The binder covers a largely helical surface of the Lj965 prophage protein from Lactobacillus, where acidic and polar side chains lie among hydrophobic ones. It is a nanobody, and it reaches this surface with its three binding loops, CDR1, CDR2 and CDR3.

Target: MNNPTKNRLITEDEAIELTMTSNNLTAGLDAIETIALNLKCKDKKEVDQLAGLIAGMKALSTKNSNFLENLVMKF

Starting nanobody: QVQLQESGGGLVQPGGSLRLSCAASGLINGNNWMSWYRQAPGKERELVATTNSRGSNIQYADSVKGRFTISRDNAKNTVSLQMNSLKPEDTAVYYCNLIDLEDYKRLQYWGQGTQVTVSS

Co-folded model of the target and the binder:
Amino acid sequence: MNNPTKNRLITEDEAIELTMTSNNLTAGLDAIETIALNLKCKDKKEVDQLAGLIAGMKALSTKNSNFLENLVMKF
Amino acid sequence: QVQLQESGGGLVQPGGSLRLSCAASGLINGNNWMSWYRQAPGKERELVATTNSRGSNIQYADSVKGRFTISRDNAKNTVSLQMNSLKPEDTAVYYCNLIDLEDYKRLQYWGQGTQVTVSS
Repeated sequence: MNNPTKNRLITEDEAIELTMTSNNLTAGLDAIETIALNLKCKDKKEVDQLAGLIAGMKALSTKNSNFLENLVMKF
Repeated sequence: QVQLQESGGGLVQPGGSLRLSCAASGLINGNNWMSWYRQAPGKERELVATTNSRGSNIQYADSVKGRFTISRDNAKNTVSLQMNSLKPEDTAVYYCNLIDLEDYKRLQYWGQGTQVTVSS
């Protein structure tokens, strides 16, 4: 079944590393979001903008994490 | 080392409901999946439902979609499977499974299983 024009496969170790890296980034963004949402500031506008930016980055990282988790699950 | 303990199995009539629970003890990080598998007599063990720790990647076997719901409580380190509209075909031993990624290794843990019997 070998076909030299087929897509390259990544190793299980590579898939695990990518998944752990992405999951750790996603967890870090979640923690930062939690901090931002719990800040006690009189001027909430900048804190709300920061929380919104973090949420956007977390959504992107979550999508990447889900894809990589699915890749690991196929091994 | 993680240990998994299932509960909630039993005998139920077709169309009935059961809720399975699995408690994980030990150290668990956010790089893991908790899943339910089942094995009926004479059949291979099959994936029923799985969820990651964030609840953002949830998958079901086609045969249970719309009837079963997996949920996870990270504060209690538990995963649950709400099984509605049960059919005789759902009769099996249900196993809790954890896949954990730690130190660039894939570690897998299984519970002892809990019997679900759907019969008149």

Every structure and binding effect here comes from computation, not measurement. Numbering is sequential along each chain. All substitutions are in the nanobody, and each round is compared with the working design, the best so far.

## Round 1

Does Y104R undermine what the starting design does well?

Prediction: No, it builds on it, and is carried forward. In CDR3, Tyr104 rests against target Glu17 and Met20. Arginine gives up Met20 but forms salt bridges with Asp13 and Glu17, so positive charge appears to suit this acidic patch.

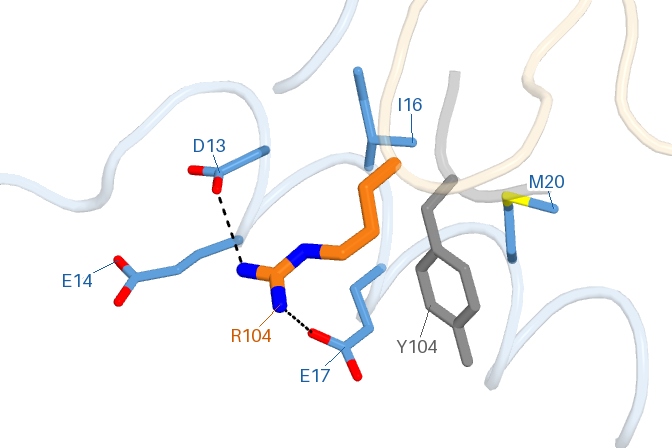
Y104R near target Asp13, Glu17 and Met20, with the old side chain gray, the new one orange and target residues blue. Each close-up shows one of several predicted models, with close polar atoms joined by dashes; a bond that most other predictions lack is treated as absent in the text.

## Round 2

What is the effect of R54S, S56V and N57T?

Prediction: Negative, strongly so, with no reliable placement on the target. In the working design, all three CDR2 residues hydrogen-bond to target Asn66, and Arg54 forms a salt bridge with Glu69. The replacements probably lack the reach or polarity to sustain that network.

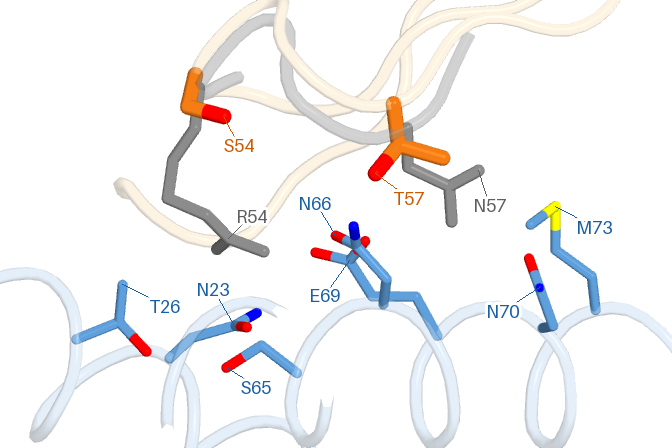
N57T and R54S, overlaid on the earlier pose, near target Asn23, Asn66 and Glu69.

## Round 3

Before I order N57Y, E102I and R106K, do they hurt binding?

Prediction: Yes, binding suffers. Tyr57 loses the asparagine's hydrogen bonds to target Asn66, Glu69 and Asn70, and the nanobody's Gln59 lets go of Asn70. In CDR3, Lys106 keeps the salt bridge to target Glu12 but no longer leans on Phe75, while position 102 loses only a faint touch on Met20. The lost hydrogen bonds are a plausible cause.

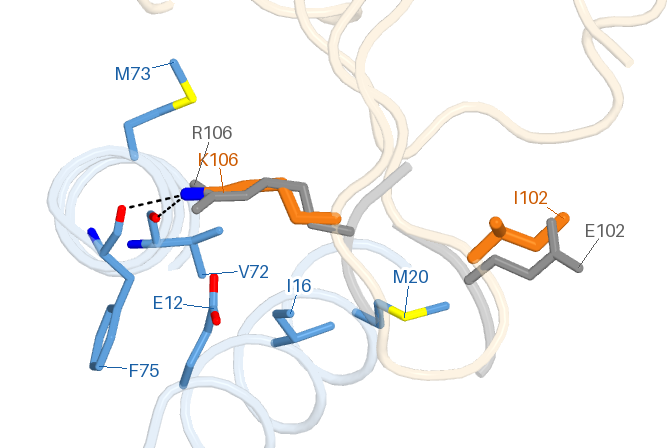
R106K and E102I near target Glu12, Met20 and Phe75.

## Round 4

Does R104L undermine the working design?

Prediction: Yes, severely, leaving no dependable binding arrangement. Leucine cannot replace arginine's salt bridges with target Asp13 and Glu17. Since uncharged tyrosine also does less well here, the charge likely matters.

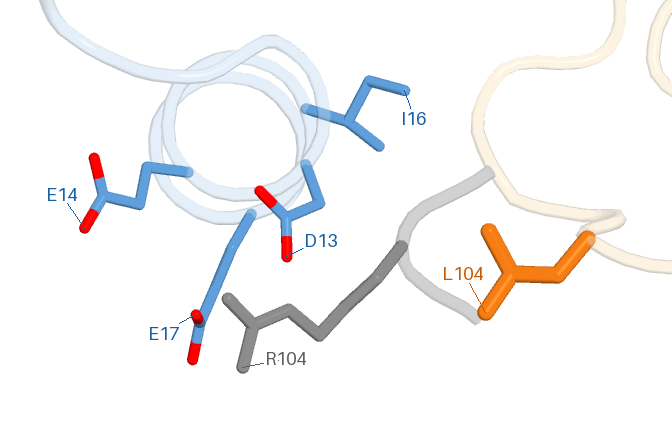
R104L, overlaid on the earlier pose, beside target Asp13 and Glu17.

## Round 5

How do N31R, N57F and R106Q affect binding?

Prediction: Negatively, by a wide margin, and the complex cannot be modelled with confidence. The substitutions remove CDR1's Asn31, which hydrogen-bonds to target Asn23, along with Asn57's polar group and the charge facing target Glu12. Their separate costs are unknown.

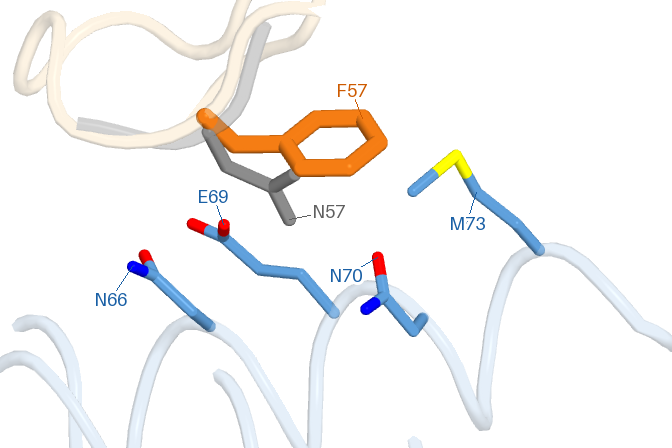
N57F, overlaid on the earlier pose, near target Asn66, Glu69 and Asn70.

## Round 6

If G30L goes on the order sheet, does binding suffer?

Prediction: No, it is essentially neutral. Neither glycine nor leucine at this CDR1 position keeps in contact with the target, and the working design stays as it is.

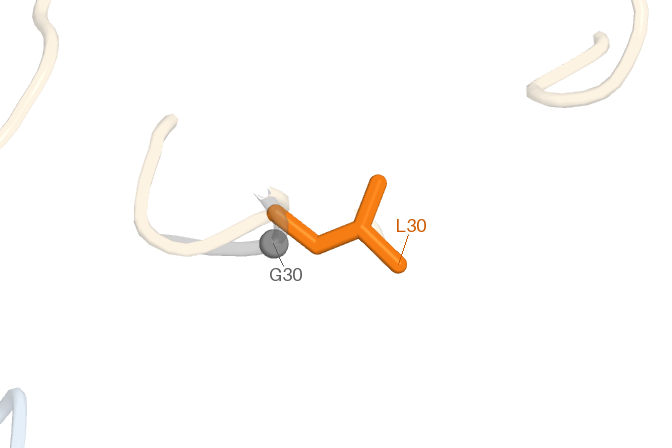
G30L, with no target residue close enough to draw.

## Round 7

Do W33Y, S56D and D100V undercut the working design?

Prediction: No, they build on it, and all are kept. In CDR1, Tyr33 gives up tryptophan's contact with target Val72 but still lies against Glu69 and Met73, and adds hydrogen bonds to Asn23 and Glu69. The nanobody's Ile99 also meets Met73.

These gains may outweigh the drawbacks of Asp56, which keeps only its backbone hydrogen bond to target Asn66 and puts negative charge near Glu69. Position 100 makes no lasting contact before or after.

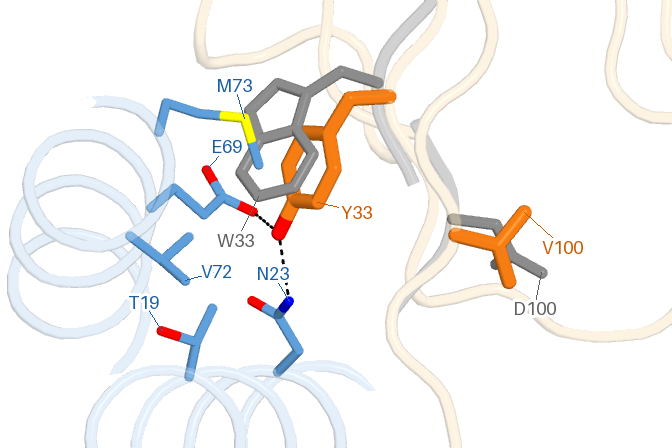
W33Y and D100V near target Asn23, Glu69 and Met73.

## Round 8

What is the verdict on N31I, Y33G and R106W?

Prediction: Negative, heavily so, and no trustworthy complex emerges. Isoleucine and glycine cannot supply CDR1's side-chain hydrogen bonds to target Asn23, Asn24 and Glu69, and tryptophan has no charge to pair with Glu12. Any of these losses could contribute.

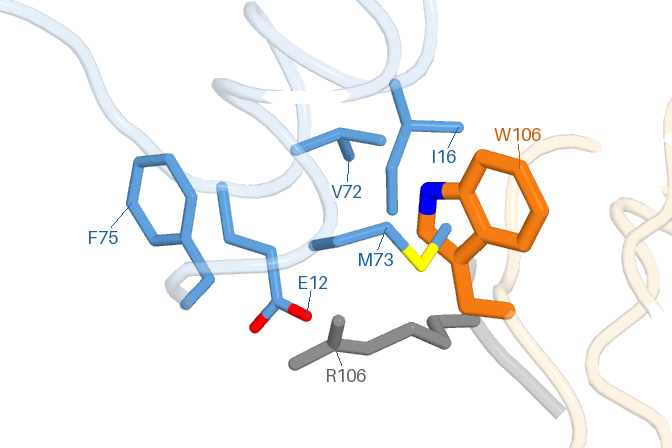
R106W, overlaid on the earlier pose, near target Glu12, Val72 and Phe75.

## Round 9

Would ordering R54N, Q59N and R106W cost any binding?

Prediction: Yes, a great deal, and the nanobody's placement becomes uncertain. The arginines that pair with target Glu69 and Glu12 are both gone, and the shorter Asn59 may not reach target Asn70 as glutamine does.

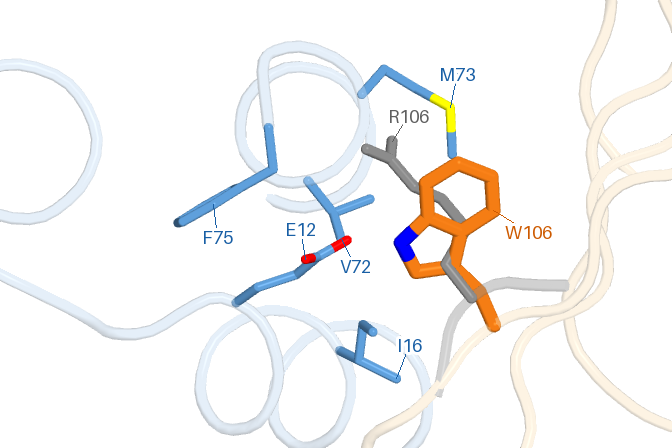
R106W, superimposed on the earlier pose, beside target Glu12, Met73 and Phe75.

## Round 10

Do N31V, I99V and K105Y undermine the working design?

Prediction: Yes, badly. Val31 touches target Met20 and Asn23 but cannot reproduce the hydrogen bonds to Asn23 and Asn24, and nearby Tyr33 loses its own. The smaller Val99 falls short of target Met73, while position 105 only grazes Ile16 either way. Disruption of CDR1's polar contacts is a likely contributor.

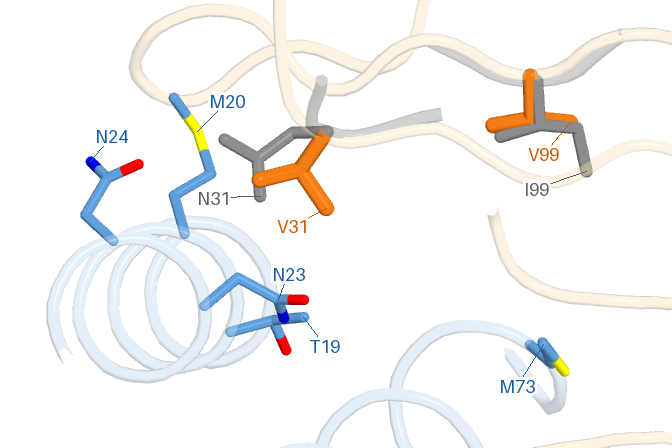
N31V and I99V near target Asn23, Asn24 and Met73.

## Round 11

What do N52T, R54Y and N57S do to binding?

Prediction: Harm, and a lot of it, with no convincing fit to the target. All three original CDR2 residues bond to target Glu69. Their replacements can hydrogen-bond too, which suggests that length, shape and charge matter beyond polarity alone.

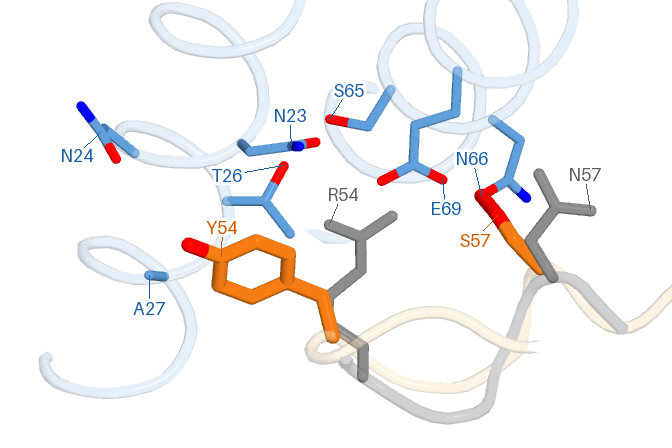
R54Y and N57S near target Asn23, Asn66 and Glu69.

## Round 12

Before Y33N, L101W and R106Y are ordered, do they hurt?

Prediction: Yes, greatly, and no reliable binding mode is found. In CDR3, Leu101 fits against target Ile16, Thr19 and Met20, where tryptophan may be too bulky. The variant also discards the ring lying on target Met73 and the salt bridge to Glu12.

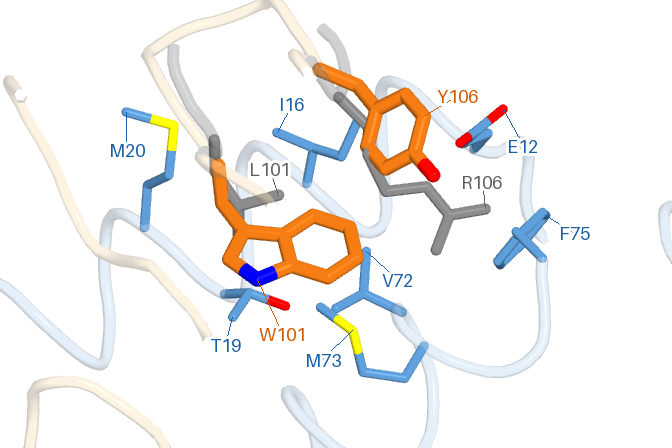
L101W and R106Y, overlaid on the earlier pose, near target Glu12, Ile16 and Met20.

## Round 13

Do Y33W, N52S and R104H weaken what already works?

Prediction: Yes, they weaken it. Trp33 regains target Val72 but forfeits the hydrogen bonds to Asn23 and Glu69, and Ser52 scarcely reaches Glu69. His104, probably uncharged, offers a hydrogen bond to target Asp13 in place of the salt bridges. The nanobody's Asp56 also lets go of Asn66.

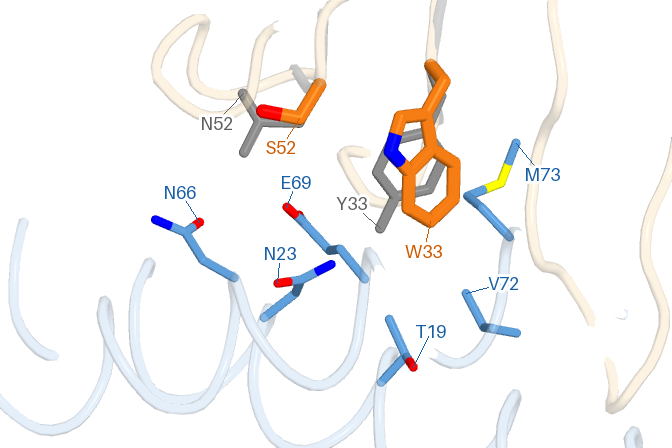
Y33W and N52S near target Asn23, Glu69 and Val72.

## Round 14

What is the effect of Y33G, R54K and I99L?

Prediction: Negative, and sharply. Gly33 and Leu99 both lose hold of the target. Lys54 keeps the contact with target Thr26 but loses the bonds to Asn23, Asn66 and Glu69. Positive charge alone may not replace arginine's branched tip, though losing Tyr33 clouds that comparison.

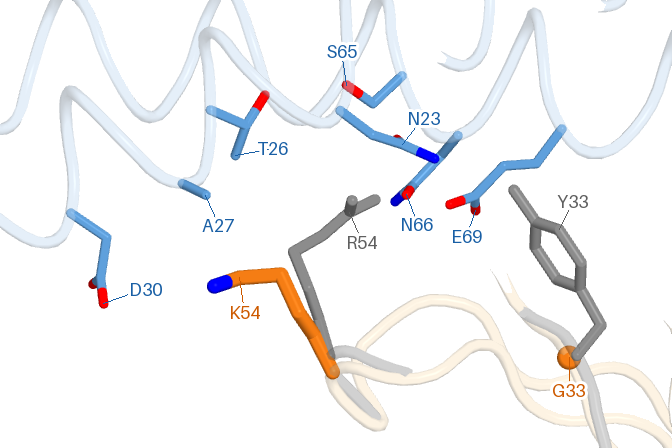
R54K and Y33G near target Asn23, Thr26 and Glu69.

## Round 15

Would binding suffer if I ordered G30L, N32S and D103N?

Prediction: No, they actually help, and all join the working design. Leu30 now settles against target Asn23, where glycine makes no lasting contact. Position 32 stays off the target, and position 103 still just brushes Met20.

G30L alone is neutral in round 6, so its contact may depend on the other changes made since. Removing Asp103's charge near an acidic target could also help, but neither idea is tested separately.

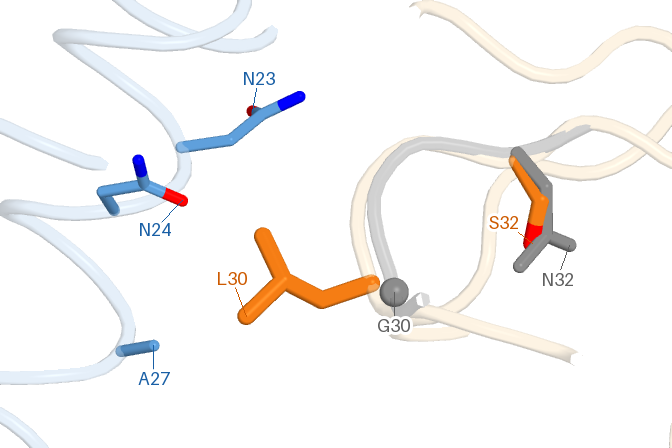
G30L and N32S near target Asn23, Asn24 and Ala27.

## Round 16

Do D56T, L101N and N103I undermine the working design?

Prediction: Yes, deeply. Thr56 looks favorable locally, shedding the negative charge and adding a contact with target Thr62 and a hydrogen bond to Asn66. But polar Asn101 loses Thr19 and Met20, and Ile103 only skims the target. The nanobody's Tyr33 and Ile99 leave Met73, and Arg54 releases Asn66. Lost hydrophobic packing may explain much of the decline.

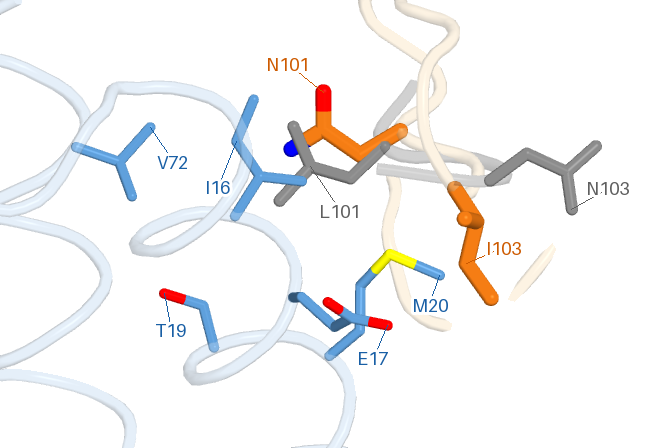
L101N and N103I near target Ile16, Thr19 and Met20.

## Round 17

What is the effect of N31L?

Prediction: Negative, and large. Leucine nestles against target Thr19, Met20 and Asn23 but cannot make asparagine's hydrogen bonds to Asn23 and Asn24. The nanobody's Leu30 and Tyr33 also lose their links to Asn23. This lone substitution suggests that extra hydrophobic contact cannot replace the polar network.

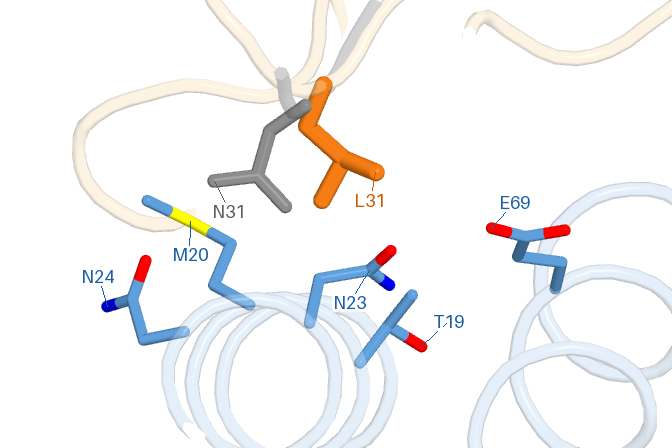
N31L near target Met20, Asn23 and Asn24.

## Round 18

Before I add I99L to the order, does it hurt binding?

Prediction: No, it makes essentially no difference, and the working design keeps Ile99. Both similarly sized hydrophobic side chains rest against target Met73. Leu99's lost contact in round 14 may therefore reflect the surrounding substitutions.

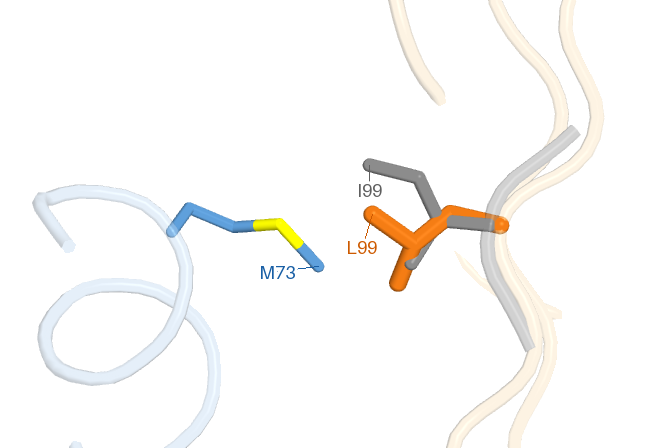
I99L beside target Met73.

## Round 19

Do Y33L, N52K and R54H undermine the working design?

Prediction: Yes, by a wide margin. Leu33 still touches target Glu69 and Met73 but loses tyrosine's hydrogen bonds. Lys52 shifts its hydrogen bond from target Glu69 to Asn70, and His54 sits by Asn23, Thr26 and Ala27 without the salt bridge to Glu69. The nanobody's Ser53 gains bonds to Glu69, apparently too little compensation when Asp56 and Asn57 also lose bonds to Asn66.

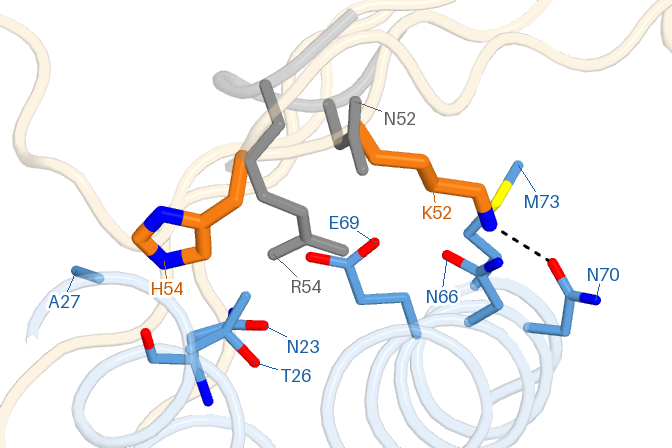
R54H and N52K near target Asn23, Glu69 and Asn70.

## What the target wants

The best design overall comes from round 15 and carries G30L, N32S, W33Y, S56D, D100V, D103N and Y104R. It is predicted to bind far better than the start, with a confidently modelled interface.

Final nanobody: QVQLQESGGGLVQPGGSLRLSCAASGLINLNSYMSWYRQAPGKERELVATTNSRGDNIQYADSVKGRFTISRDNAKNTVSLQMNSLKPEDTAVYYCNLIVLENRKRLQYWGQGTQVTVSS

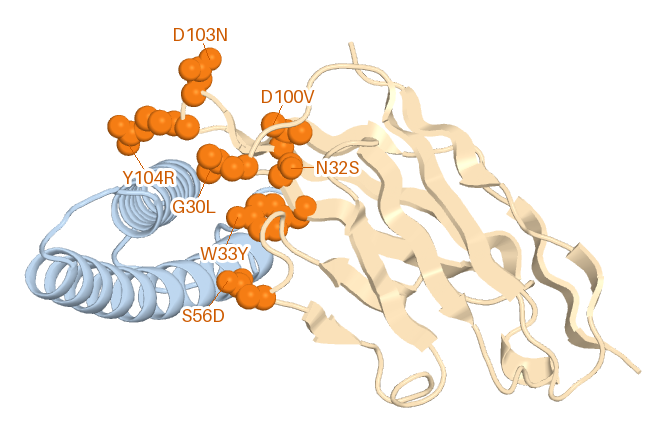
The final complex, with the target pale blue, the nanobody pale orange and side chains that differ from the start as orange spheres.

The predictions favor arginines facing the target's acidic residues: Arg104 at Asp13 and Glu17, Arg54 at Glu69, and Arg106 at Glu12. They also favor well-fitted hydrogen-bonding side chains, with the nanobody's Asn31 and Tyr33 around target Asn23, and its Asn52, Asn57 and Gln59 along target Asn66, Glu69 and Asn70. Medium-sized hydrophobic residues suit the remaining surface: Leu101 against target Ile16, Thr19 and Met20, and isoleucine or leucine at 99 against Met73.

Single substitutions give the firmest evidence, for arginine at nanobody position 104, asparagine at 31 and some latitude at 99. The other preferences are inferred from combined changes. The predictions argue against removing the interface arginines, shrinking Tyr33, changing Leu101's size or polarity, and trading hydrogen bonds for hydrophobic bulk.